Fitting a nanobody to a DUF1579 protein

The nanobody covers a stretch of beta strands, rich in hydrophobic side chains, and several acidic loops on its target, a DUF1579 domain-containing protein from Gammaproteobacteria. However plausible they seem, the structures and binding effects here are computed, not measured.

The target sequence is: MPNIEPEPADIAGFWVGEIDDSSWCMQLAEDASVRYLSVIPKVNEFGVAVAGEYMNIVANGSYTLEPGGRLTLELTAMGVTNRMPLLLAQVSADKMVYYESQENDRTKFISRRVDSCNGFFEKHQSSGSA

The starting nanobody is: QVQLVESGGGLVQPGGSLRLSCVASGFTSSFSIMNWFRQAPGKEREFVAGVFWDLGITYYADSVKGRFTVSRDDAKNTVYLQMNSLKPEDTGVYYCKRIKIYGGRNLWGQGTQVTVSS

Predicted structure:
């Protein structure tokens, strides 16, 4: 379990990660604002999965950072607001390691620092066309 | 444990009905897309129906539209597939899948067998 005490400046930046067939790029700012981009497999307007196609999700919101590495994102996408409580295990210059603290699952998520989220959707849509 | 468990499959005659259940445990289903897939022997897994949990928006493959209905029960953390007017081509293993809208691990159930034969 994490024993870190990160500050907003430690987590500020652009963080990209993936697991299974979904990927994300999250922008965390020192002023606690968040922009979160996610790519998941597309389901068309008739509910049919479109092979090799992906759906882009854009969420915006804010975070709260509490002692013990407790990072809660509050995000709004598609008119719905959600809270994502995360537990940070490691934050370094190039890597963020965390767990979702709301779930009984101990899945470890790893995100890597990048220079920006620009082009994220294009990159992953291009990948998904195969 | 985070898991999805399907139930309600069985053997039914053409024209019959079945109701499948997918119980989610170890997580809440908010901010998820909950889908049903099916797989017949020798074929790829195909989408059947699904729901965007929070908005209640449902989706259906053309082959089941009008015959199948997806619903969910927030209190039981369960998604249902009501299958009516079943045909032999509906035969297969039915799987429930969770897709989180904020990047995260996909989750598949183990499946439940549906067999439609005379």

Residues are numbered sequentially along each chain, without an antibody numbering scheme. Each variant mutates the working design, the best binder so far.

What happens with Gly26→Arg in CDR1? Predicted affinity holds about level, and the mutation is not kept. Glycine makes a backbone-to-backbone hydrogen bond with target Asn104, whereas arginine only brushes target Gln102, Glu103 and Asn104. New packing elsewhere, including binder Ile101 against target Ile57, may offset the lost bond.

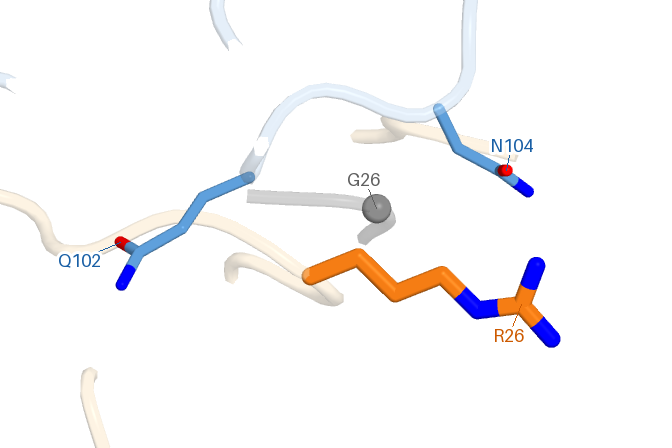
Gly26→Arg beside target Gln102 and Asn104, with the old residue gray, the new one orange and the target blue. Only one of the repeated predictions is pictured each time, with dashes for its possible hydrogen bonds; some don't hold up in repeat predictions, and the text doesn't count them.

How about Phe31→Met, also in CDR1? Predicted affinity rises, and this becomes the working design. Phenylalanine rests against target Val80 and Asn82; methionine keeps only Asn82, while binder Val2 gains contact with target Asn104. A flexible side chain may fit more comfortably, but the contacts do not clearly explain the gain.

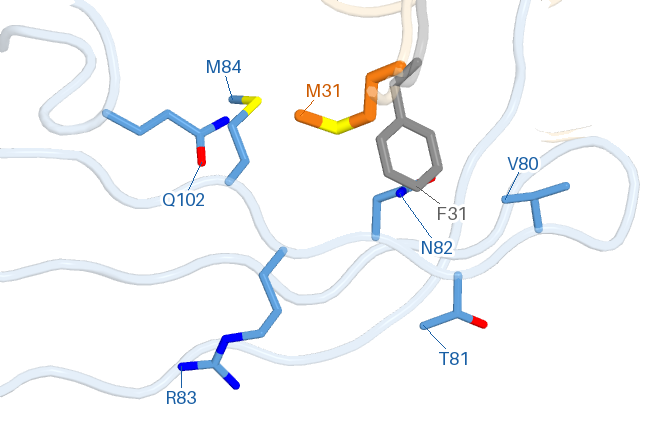
Phe31→Met near target Val80, Asn82 and Met84.

What does Gly26→Gln do together with Gly104→Pro in CDR3? The pair is predicted to be severely damaging and is dropped. The glycines had made backbone hydrogen bonds to target Asn104 and Ser22, respectively, and now the binder cannot be placed reliably. Proline restricts the backbone and lacks an amide hydrogen, so it is a plausible culprit, though neither mutation is tested alone.

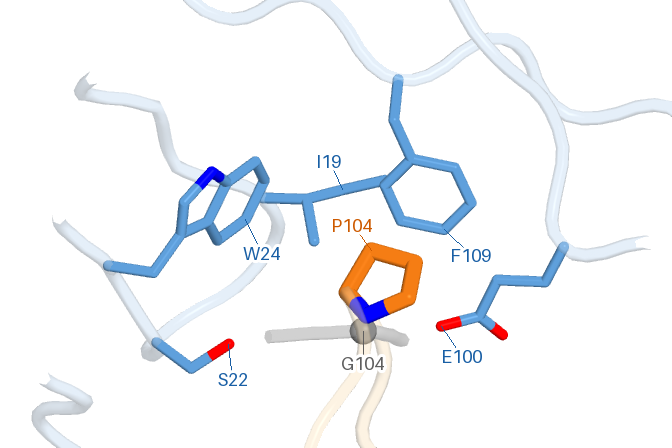
Gly104→Pro, laid onto the earlier pose, near target Ser22 and Trp24.

What follows from Tyr59→Phe in CDR2 with Gly103→Phe in CDR3? The combination is predicted to be tolerated, without displacing the working design. Position 59 keeps target Phe46 but loses Gly47. Binder Phe103 retains the backbone bond to target Tyr36 and reaches a hydrophobic pocket including target Trp24, Met84 and Phe109. All that added packing brings no net gain.

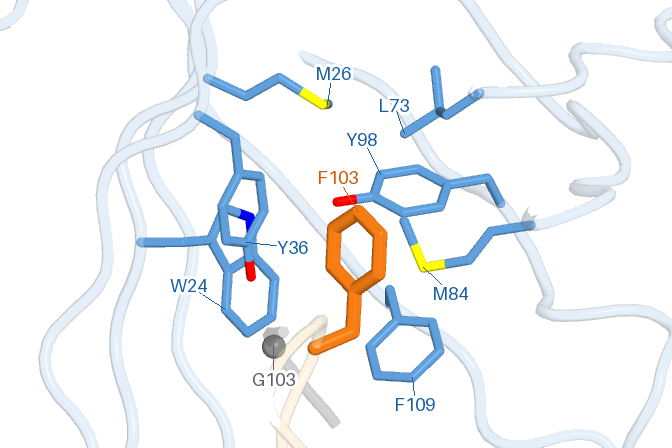
Gly103→Phe among target Trp24, Tyr36, Met84 and Phe109.

How does Tyr102→Phe in CDR3 fare? Predicted affinity falls, so tyrosine stays. Both rings lie against target Tyr36, Ala59, Leu75, Ala77 and Met84, and phenylalanine adds Ile57. However, binder Gly104 loses its bond to target Ser22, suggesting that removing the hydroxyl alters how the loop sits.

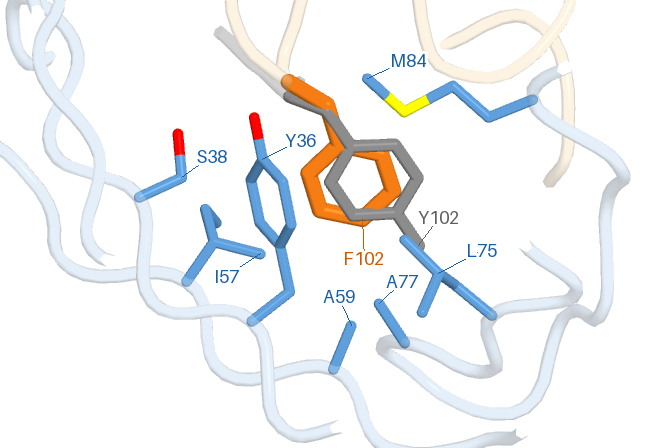
Tyr102→Phe beside target Tyr36, Ile57, Leu75 and Met84.

And Ser30→Asn in CDR1? Predicted affinity is essentially unchanged, and serine remains. Either residue only grazes target Asn82, so there is probably little to gain or lose.

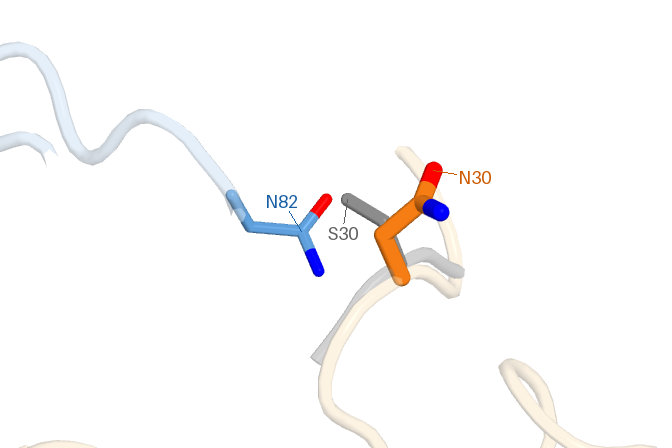
Ser30→Asn next to target Asn82.

What is the effect of Gly103→Ser? It is predicted to be damaging and is set aside. Serine keeps the backbone bond to target Tyr36 and touches Trp24 and Phe109, but binder Gly104 and Asn106 lose hydrogen bonds to target Ser22 and Asp21, respectively. Since phenylalanine fits here, the trouble may be a polar hydroxyl in greasy surroundings.

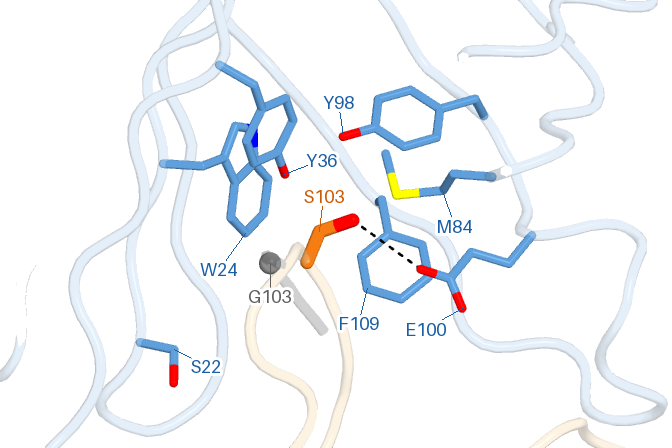
Gly103→Ser near target Ser22, Trp24, Tyr36 and Phe109.

Where do Tyr102→Asp and Arg105→Asn, both in CDR3, lead? Predicted affinity falls steeply, and both are discarded. Tyrosine had covered its hydrophobic patch, while arginine lay against target Ile19 and Thr107 and formed a salt bridge with target Asp105. No dependable complex emerges for the variant. Burying a carboxylate in place of the ring is probably costly, though the two effects cannot be separated.

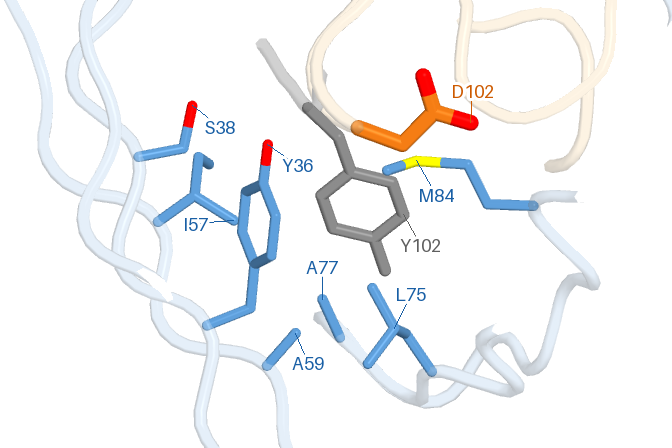
Tyr102→Asp, laid onto the earlier pose, among target Tyr36, Leu75 and Met84.

What about Asp54→Glu in CDR2? This lowers predicted affinity, so aspartate is retained. Aspartate touches target Val80 and hydrogen-bonds to Asn82; glutamate keeps only Val80, and binder Gly104 loses its bond to target Ser22. With the charge unchanged, the extra length seems to be the problem.

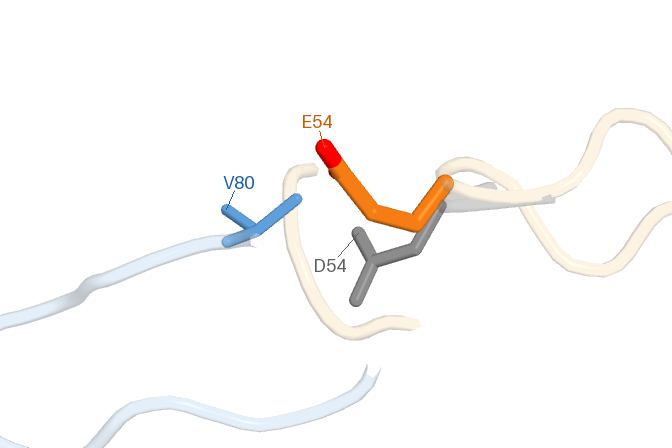
Asp54→Glu beside target Val80, with the old binder laid onto the new pose.

How does the binder respond to Phe52→Trp in CDR2 with Ile101→Val in CDR3? The pair is predicted to be advantageous and enters the working design. Phenylalanine reached only target Met78, whereas the broader indole also covers Met55 and Ile57, a hydrophobic surface that plausibly suits it. Valine preserves the backbone bond to target Ser38 and also meets Ile57. Meanwhile, binder Gly103 switches its backbone bond from target Tyr36 to Ser38, and binder Gly104 lets go of target Ser22. This variant alone cannot divide the credit.

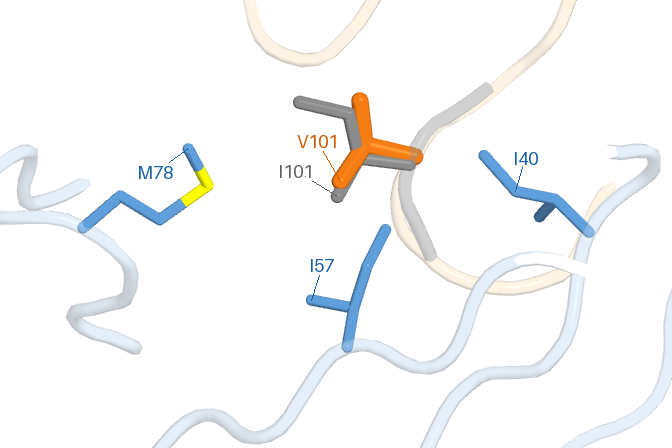
Ile101→Val near target Ile40, Ile57 and Met78.

What comes of combining Gly26→Arg with Gly103→Glu? A large fall in predicted affinity rules the variant out. The glycines had bonded through their backbones to target Asn104 and Ser38, and the new binding geometry is uncertain. Because the arginine was tolerated earlier, suspicion falls on glutamate, whose charge would face the hydrophobic pocket.

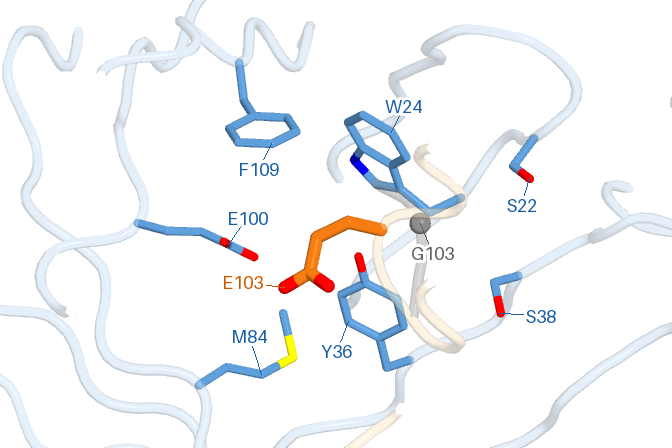
Gly103→Glu near target Trp24, Tyr36, Glu100 and Phe109.

What happens with Ile99→Val and Arg105→Ser in CDR3? Predicted affinity rises, and both are carried forward. Valine sits against target Ile40 as isoleucine did, while serine only skims target Ile19 and Thr107, where arginine had packed. Binder Tyr102 gains a backbone bond to target Tyr36 and contact with Ile57. Binder Gly104 recovers target Ser22, although binder Gly103 loses its bond to target Ser38. The smaller side chains may together let the loop settle better.

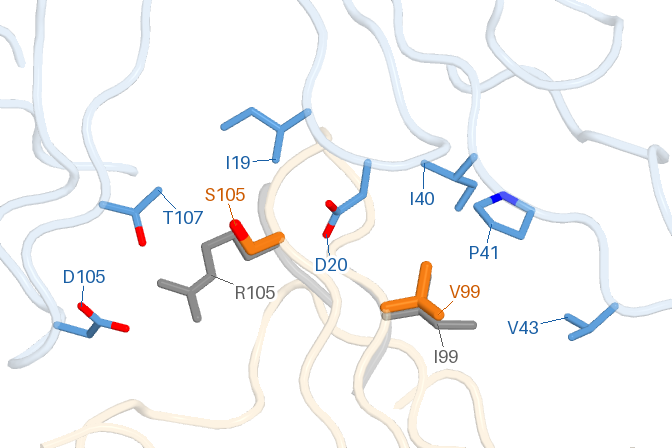
Arg105→Ser and Ile99→Val near target Ile19, Ile40 and Thr107.

How do Asp54→Tyr and, in CDR3, Asn106→Thr fare together? They are predicted to be highly damaging, and neither is kept. Aspartate had touched target Val80, and asparagine had hydrogen-bonded to target Asp21 and, through its backbone, Asp20. With no trustworthy placement of the variant, either mutation could be responsible.

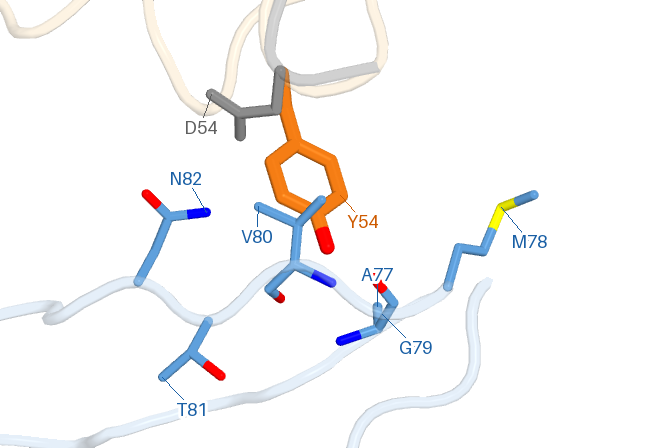
Asp54→Tyr, laid onto the earlier pose, near target Met78, Val80 and Asn82.

What if Tyr102→Phe accompanies Asn106→Thr? Predicted affinity plunges, and the working design stands. The modelled complex is too uncertain to show whether the ring's packing around target Tyr36 or the bonds to target Asp20 and Asp21 survive. Phenylalanine alone did less harm in an earlier design, hinting that threonine adds to the cost.

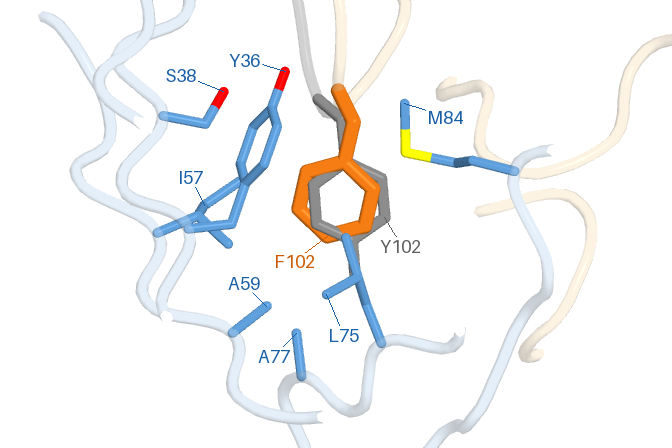
Tyr102→Phe among target Tyr36, Ile57, Ala59 and Leu75.

What does Asp54→Tyr do by itself? It too is predicted to be severely damaging and is rejected. Where aspartate had rested on target Val80, no reliable arrangement is found for tyrosine. As with glutamate, a larger side chain seems unwelcome, and this mutation could account for the earlier pair's result unaided.

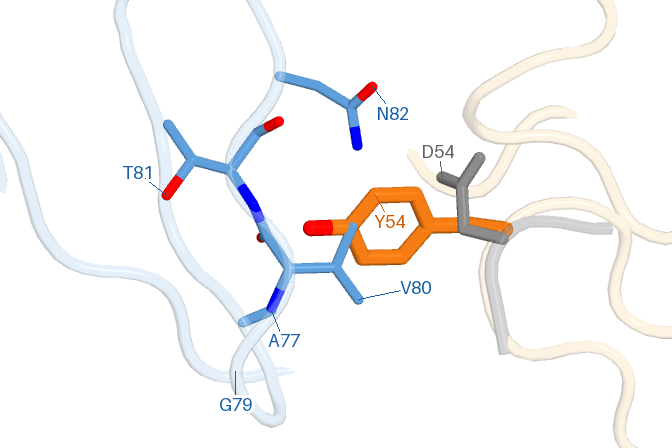
Asp54→Tyr, laid onto the earlier pose, beside target Gly79, Val80 and Asn82.

And the reversal Trp52→Phe? Predicted affinity falls, so tryptophan stays. The smaller ring keeps target Met78 and picks up Val80 but gives up Met55 and Ile57, and binder Tyr102 also loses target Ile57. New CDR1 contacts with target Val80 and Asn82 apparently do not compensate. This comparison isolates a predicted benefit of tryptophan.

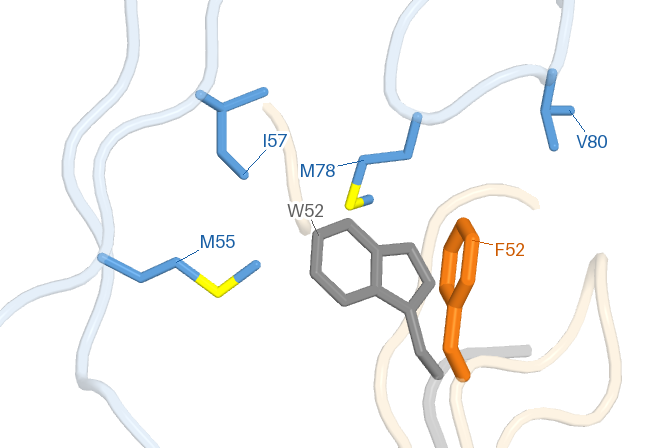
Trp52→Phe beside target Met55, Ile57, Met78 and Val80.

The best design overall carries Phe31→Met, Phe52→Trp, Ile99→Val, Ile101→Val and Arg105→Ser. Its predicted affinity is far above that of the start, and its interface is modelled with moderate confidence.

Its sequence is: QVQLVESGGGLVQPGGSLRLSCVASGFTSSMSIMNWFRQAPGKEREFVAGVWWDLGITYYADSVKGRFTVSRDDAKNTVYLQMNSLKPEDTGVYYCKRVKVYGGSNLWGQGTQVTVSS

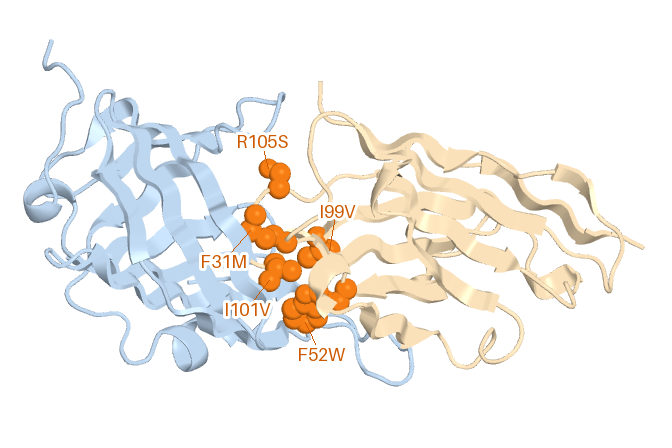
The final complex, with the target pale blue, the binder pale orange and the mutated side chains as orange spheres.

So what does this target want from a binder? The predictions favor a CDR3 whose backbone at 101, 102, 104 and 106 bonds to target Ser38, Tyr36, Ser22 and Asp20, with tyrosine at 102 covering the hydrophobic strands. They favor tryptophan at binder position 52 across target Met55, Ile57 and Met78, and methionine at binder position 31. Binder Arg98 and Lys100 supply salt bridges to target Glu103, with the lysine also reaching target Glu100, though neither is varied. The binder's smaller Val99, Val101 and Ser105 are supported only as members of pairs.

On the binder, the predictions argue against enlarging Asp54, replacing Tyr102 or putting polar or charged side chains at 103. Less directly, they also favor leaving Gly104 and Asn106 alone.